The nanobody covered a largely helical, charge-rich surface and an adjoining loop of bacterial 3-methyl-2-oxobutanoate hydroxymethyltransferase. All structures and outcomes here were computed predictions, and real binding may differ.

Target sequence: MKIRTSTLTELKNKGVRFAALTSYDMHTASIFDAAGIEVLLVGDSASDNVLANQGTAPITLEEMIPFGKAVASSATNSLVVIDLPFGSYEVSAEQALITSIRAMKETGAAAVKLEGAKLEQISRIVDNGIPVMGHVGFTPQTLHGLAGYKVQGRDQENADRLMAECLAIQKAGAFAIVLEMIPAALAKEISVALEIPTIGIGAGSECDGQILVWQDFAGLGERSPKFAKKYLNLRESLQAAATQYRSEVQNGSFPAADQQF

Starting nanobody: EVQLVESGGGLVQPGGSLTLSCAASGFTFRISFMAWYRQAPGKKRELVAGILSDGSAYYADSVKGRFTISRDNAKNSVYLQMNSLRAEDTAVYYCAALVSRRGSPSSTLYWGQGTLVTVSS

Backbone model:
């Protein structure tokens, strides 16, 4: 079934939760699409999960475009969303629109994602026919204070701010909002208050959907965040397979007769 | 410095009306999301209404049809017209501004000092 931006709101209205994963190449895109994953995010997390950068900020739009094209070309049903990298939309609504048009035309993605209450940017992009996924989240210090309920005043002010951001982003025309590292009780309040779906990452089970970085989901890296469940031990499996392959090359058992001409 | 100064609070009979005003300074008003919150005694502060730069407005279910938020970008002011007031509307009302910093993904929610509205016969 083809997933459109309106499909996600329909699922929310029926009380049906949906799944999202990051994707940066043809293989994960086709596999996750075939598995029925509703949303594939070509995330700026490619910066540190693919390109070995320190964090998300270094990745450029030029570097995102090939990943976006590969994913959009390889998923037939999943909704493909491309992340606008840091520095590509923050200066003005005009910059944000130019960036979004380029991302859409050069990748074939169905929507763009940006972070924060960039309300003029969101409105301008949406007014020109490009769907926008919003994204809000706490800093590590803010998350610590809310999790403890011991930092008085500041916890309520951050909660009020996040709710105001989500309501404003929805009013600006976003079709969905990612909630990253937000206390579960607050994420539930936001999800109930919004008409558009929420997509949680480290935000508890009450969001309308969930997203994971696929490398964390698969156990590819040496570390993963607390909120990520590993569904596979890919790092161990790949290392074991490579060790066996190397041993077989060394002892001559690979290639076997049927793998020769 | 961001400043938000509320006025217009007072004592009013059930069924009456009041208009709250908020004068803003110290930030780019015309692009900011502006809001009114209220806090009744012993209750948590709640969002009542919000308004985007283009005049698009949000209302909490408890006030829909009775309250109207508006803004005047030339005067850097936001207003809350409160009609058909009920005892349950008694609260301190706060003006709030969601201000984005240039070149940053972060926003800050700023508050006025509040104005008391008492709905009593």
């Amino acid at each position: 079934m083809k997933i459109r931006t309106s499909t996600l709101t329909e699922l929310k209205n029926k009380g049906v939760r949906f799944a999202a994963l990051t994707s940066y190449d043809m293989h994960t895109a086709s596999i996750f699409d075939a598995a029925g994953i509703e949303v594939l995010l070509v995330g700026d997390s490619a910066s540190d999960n693919v390109l070995a950068n320190q964090g998300t900020a270094p990745i450029t739009l030029e570097e995102m475009i090939p990943f976006g094209k590969a994913v959009a070309s390889s998923a037939t049903n999943s909704l493909v969303v491309i992340d606008l990298p840091f520095g590509s939309y923050e200066v003005s609504a005009e910059q944000a629109l130019i960036t979004s048009i380029r991302a859409m035309k050069e990748t074939g993605a169905a929507a763009v994602k940006l972070e924060g209450a960039k309300l003029e940017q969101i409105s301008r992009i949406v007014d020109n026919g490009i769907p926008v996924m919003g994204h809000v989240g706490f800093t590590p210090q803010t998350l610590h204070g809310l999790a403890g309920y011991k930092v008085q005043g500041r916890d309520q002010e951050n909660a009020d701010r996040l709710m105001a951001e989500c309501l404003a982003i929805q009013k600006a025309g976003a079709f969905a909002i990612v909630l990253e590292m937000i206390p579960a009780a607050l994420a539930k309040e936001i999800s109930v208050a919004l008409e558009i779906p929420t997509i949680g990452i480290g935000a508890g089970s009450e969001c309308d959907g969930q997203i994971l970085v696929w490398q964390d989901f698969a156990g590819l890296g040496e570390r993963s965040p607390k909120f990520a469940k590993k569904y596979l031990n890919l790092r161990e499996s790949l290392q074991a397979a490579a060790t066996q392959y190397r041993s077989e090359v060394q002892n001559g058992s690979f290639p076997a007769a049927d793998q020769q001409f | 410095e961001v400043q938000l100064v509320e006025s217009g609070g007072g004592l009013v009979q059930p069924g009456g009306s009041l208009t709250l005003s908020c004068a803003a300074s110290g930030f780019t008003f015309r692009i900011s999301f502006m809001a009114w919150y209220r806090q009744a005694p012993g209750k948590k502060r709640e969002l009542v209404a919000g308004i985007l730069s283009d005049g698009s407005a949000y209302y909490a279910d408890s006030v829909k049809g009775r309250f109207t938020i508006s803004r005047d970008n030339a005067k850097n002011s936001v207003y809350l017209q409160m009609n058909s007031l009920r005892a349950e509307d008694t609260a301190v009302y706060y003006c709030a501004a969601l201000v984005s910093r240039r070149g940053s993904p972060s926003s800050t929610l700023y508050w006025g000092q509040g104005t008391l509205v008492t709905v009593s016969s």

Residues were numbered sequentially along each chain, not by an antibody scheme. Initially, the binder's framework met target D160 and L167, CDR1 and CDR2 covered E120, A168, K171 and A172, and CDR3 reached from the E115–K118 loop to the helix bearing E165. Each mutant carried swaps in the binder and was compared with the baseline, the best design up to that point.

## Mutant 1: F33Y

The CDR1 swap F33Y was predicted to weaken binding greatly. F33 had rested against target A168, whereas the mutant could not be placed reliably. The added hydroxyl may have been poorly suited to this nonpolar contact.

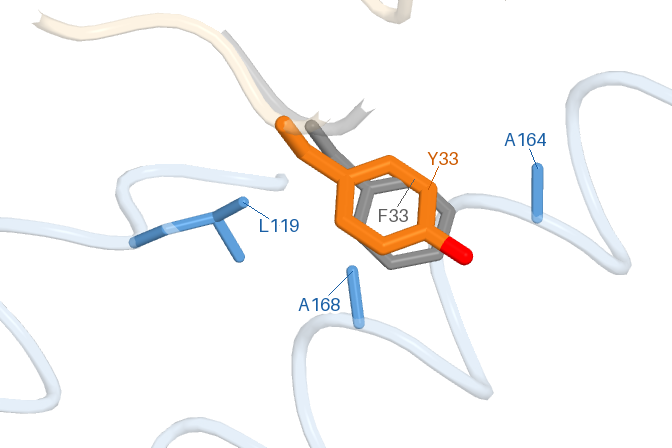
F33Y near target L119, A164 and A168, with the old side chain gray, the new one orange and target residues blue. In every panel, a dashed line is a polar contact in that particular model; the text goes by what most predictions agree on, which may be fewer bonds.

## Mutant 2: L52I and S53K

With L52I and S53K in CDR2, the design ranked lower. L52 had touched target A168, K171 and A172, but I52 kept only K171, which binder S56 no longer reached. K53 replaced a hydrogen bond to target E120 with a salt bridge. Lost packing may have outweighed the new charge pair, though neither swap was tested alone.

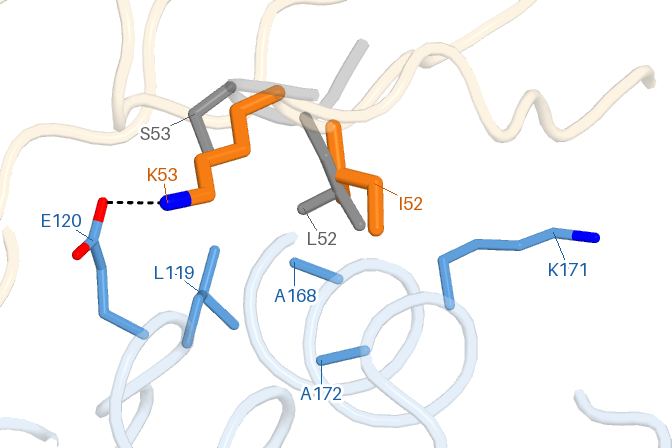
L52I and S53K with target E120, A168, K171 and A172.

## Mutant 3: I31L and F33W

Pairing I31L with F33W left predicted affinity about the same, and neither was kept. L31 still met target E120, and W33 still met A168. Binder L52 gained contact with target L119, while S100 and S104 lost hydrogen bonds to target A117 and K118. Tolerance of tryptophan suggested that size alone had not been tyrosine's problem.

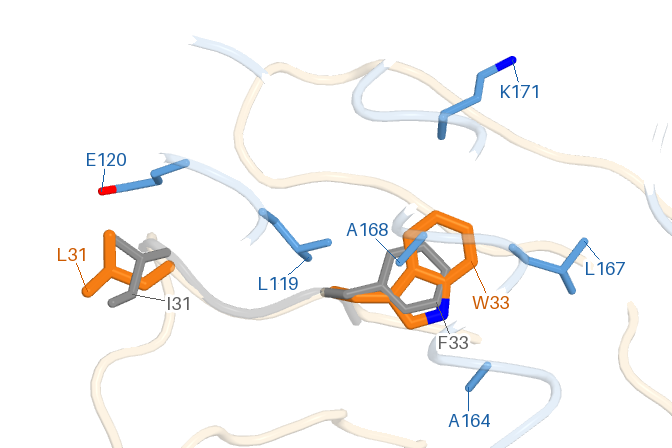
I31L and F33W with target L119, E120 and A168.

## Mutant 4: F33Y and L98I

F33Y combined with the CDR3 swap L98I ranked far lower. The original residues had covered target A164, E165 and A168, but the mutant had no dependable binding position. Because F33Y had been damaging alone, this pair revealed little about L98I.

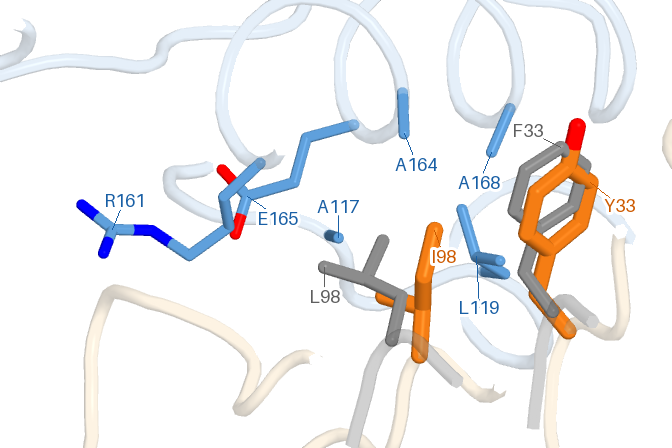
F33Y and L98I with target A164, E165 and A168.

## Mutant 5: L98K

L98K was expected to reduce affinity sharply. Leucine had lain against target A164 and E165; with lysine, the modelled complex became uncertain. Despite the nearby glutamate, this site seemed to need leucine's nonpolar shape more than a complementary charge.

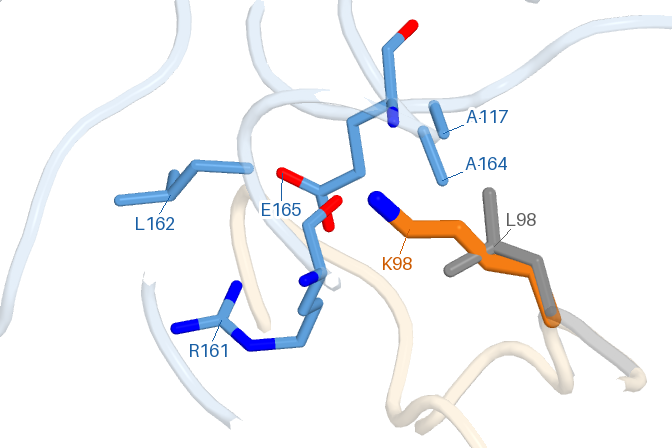
L98K, overlaid on the baseline pose, with target A164 and E165.

## Mutant 6: S56N

In CDR2, S56N was predicted to strengthen binding and entered the baseline. Serine had simply touched target K171, whereas asparagine hydrogen-bonded to its backbone, and binder Y58 also gained contact with that lysine. The longer amide side chain probably reached a partner that the hydroxyl could not.

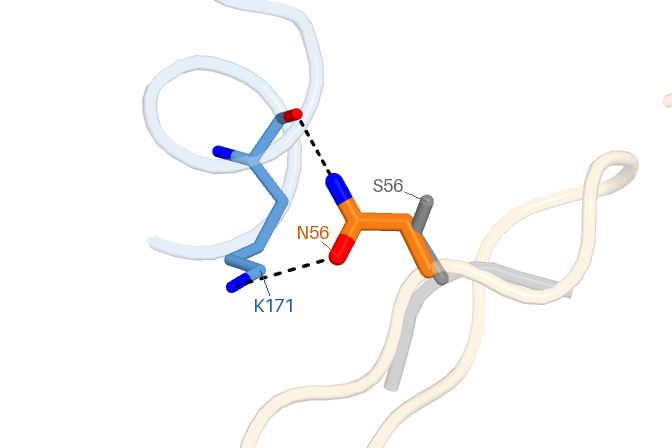
S56N beside target K171.

## Mutant 7: G103L

The CDR3 swap G103L ranked higher and was carried forward alongside S56N. Glycine had made no consistent contact, but leucine settled against target E90. It plausibly widened the interface by covering the nonpolar portion of that glutamate.

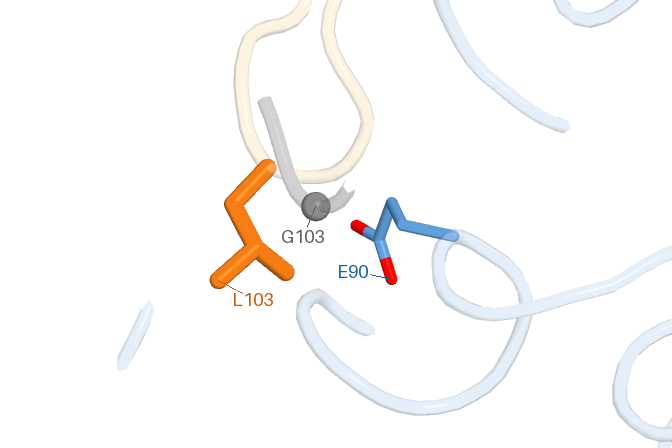
G103L beside target E90.

## Mutant 8: L98M and L109N

Together, L98M and L109N were predicted to weaken binding severely. L98 had contacted target A164 and E165, and L109 had contacted D160, R161 and A164. No reliable arrangement emerged for the mutant. A flexible methionine and a polar asparagine may have fitted this helix poorly, but their effects could not be separated.

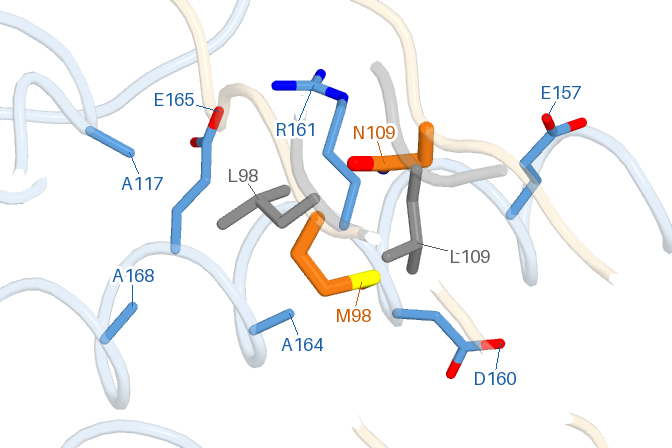
L98M and L109N, overlaid on the baseline pose, with target D160, R161, A164 and E165.

## Mutant 9: P105S

P105S ranked about level with the baseline and was not adopted. Proline had grazed target G116 and K118, and serine only brushed E115 and G116. Such marginal contact probably left little to gain or lose.

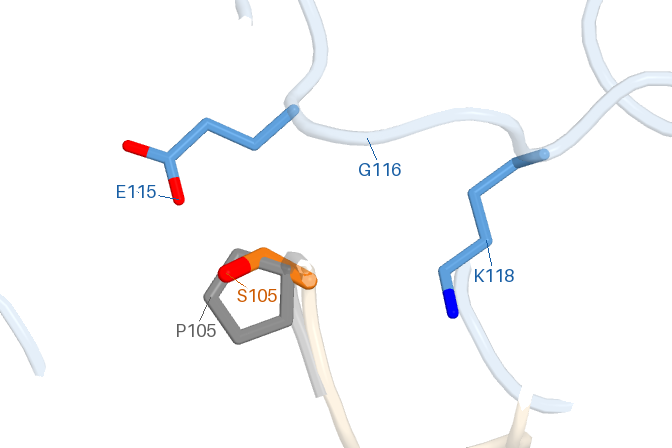
P105S with target E115, G116 and K118.

## Mutant 10: L98I

On its own, L98I was expected to reduce affinity greatly. Isoleucine retained the contacts with target A164 and E165, and binder F33 and L52 gained target L119. However, binder S107 lost its packing against E165, and L109 lost A164. Branching closer to the backbone may have displaced these CDR3 neighbours, although the contacts only partly explained so large a drop.

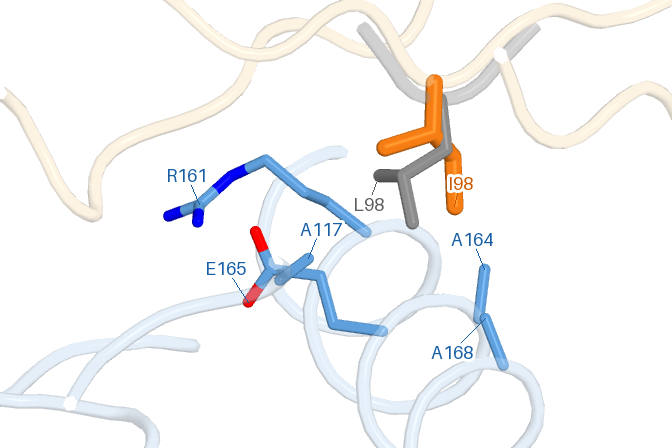
L98I with target R161, A164 and E165.

## Mutant 11: S107K

The S107K mutant ranked far lower. S107 had nestled against target E165, hydrogen-bonding through both backbone and side chain, whereas the mutant's placement was uncertain. Lysine was probably too long to reproduce that close arrangement, despite its favorable charge.

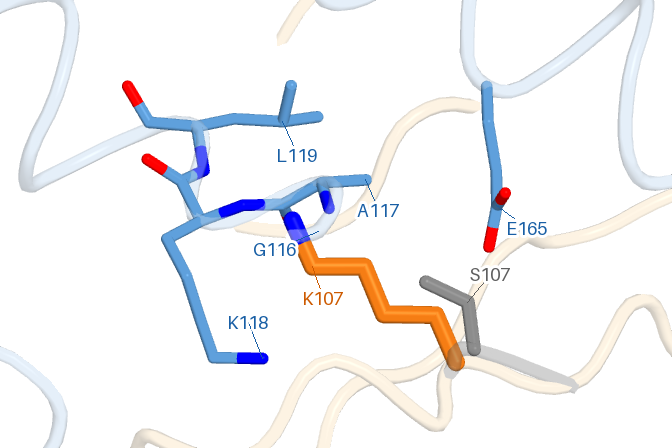
S107K, overlaid on the baseline pose, with target A117, K118 and E165.

## Mutant 12: S100R and R102S

Introducing S100R and R102S was predicted to weaken binding substantially. S100 and R102 had hydrogen-bonded to the target backbone at A117 and V91, respectively, and the mutant yielded no trustworthy complex. Such bonds depend on reach, so exchanging short and long side chains may have disrupted either or both.

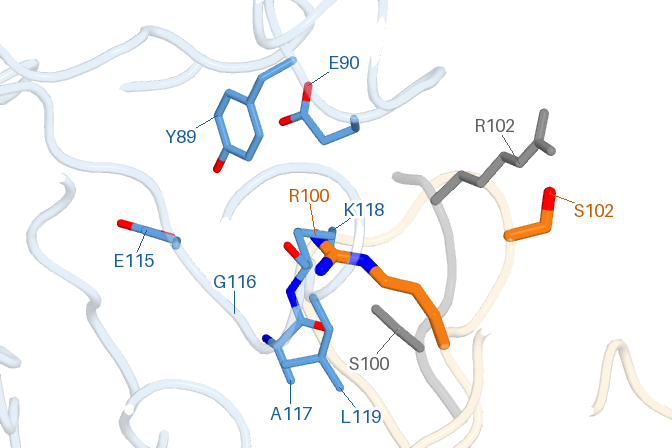
S100R and R102S, overlaid on the baseline pose, with target E90, A117 and K118.

## Mutant 13: L103F and P105S

L103F with P105S was expected to enhance affinity, and both joined the baseline. Where leucine had met only target E90, phenylalanine spread across F86, E90 and V91. S105 remained peripheral, while binder S106 gained a hydrogen bond to target R161. Since P105S alone had been neutral, the broad aromatic ring was the likelier contributor, though the swaps may have cooperated.

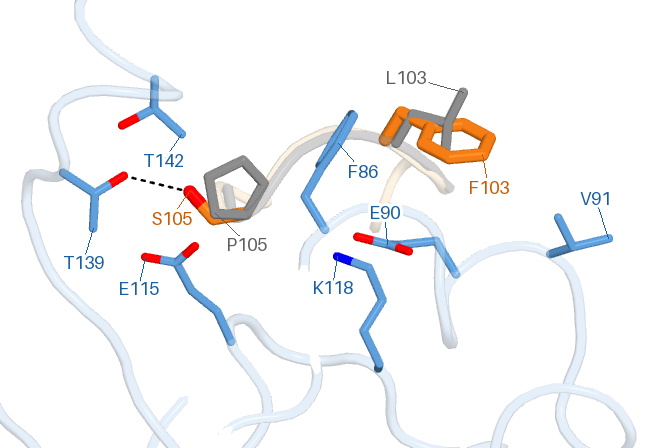
L103F and P105S with target F86, E90, V91 and E115.

## Mutant 14: S106R

S106R left predicted binding essentially unchanged and was not retained. Serine had hydrogen-bonded to target R161. Arginine instead lay against T139 and R161 and hydrogen-bonded to T142 and N158 of the target. Repulsion from the similarly charged R161 may have cancelled those gains.

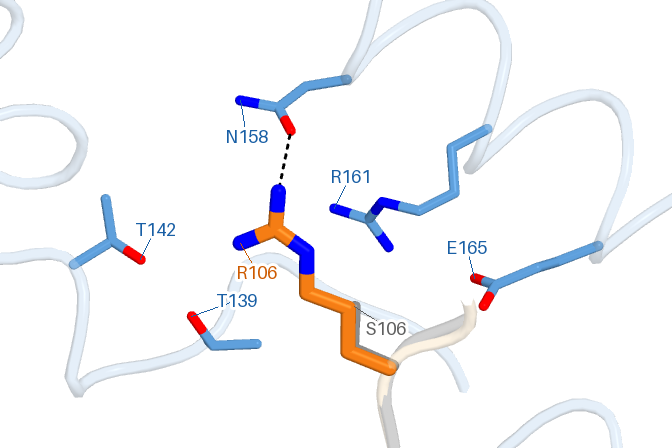
S106R with target T139, T142, N158 and R161.

## Final design and target preferences

The best design was mutant 13, which carried S56N, G103F and P105S and ranked far higher than the starting nanobody.

Final sequence: EVQLVESGGGLVQPGGSLTLSCAASGFTFRISFMAWYRQAPGKKRELVAGILSDGNAYYADSVKGRFTISRDNAKNSVYLQMNSLRAEDTAVYYCAALVSRRFSSSSTLYWGQGTLVTVSS

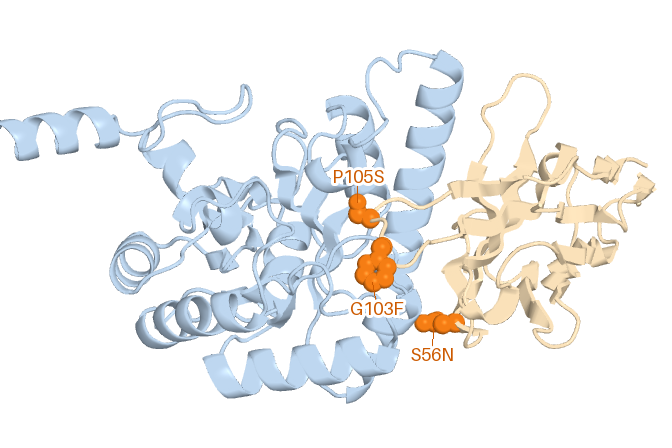
The final complex, with the target pale blue, the binder pale orange and side chains differing from the start as orange spheres.

The predictions favored a close fit along the target helix spanning D160 to A172. On the binder, this meant leucine at 98, a small hydrogen-bonding serine at 107 and an aromatic ring without a hydroxyl at 33. Leucines at 52 and 109 also lined this helix, though they were changed only in pairs, and the untested R45 formed a salt bridge with target D160.

Predicted gains came at the edges, with an amide at binder position 56 reaching the backbone of target K171, and a large nonpolar residue at 103, apparently best as phenylalanine, covering target F86, E90 and V91. Binder positions 105 and 106 tolerated the swaps tried. The predictions disfavored reshaping L98, even to isoleucine, exchanging the backbone-binding S100 and R102, and placing lysine at 98 or 107, where fit appeared to matter more than charge pairing with target E165.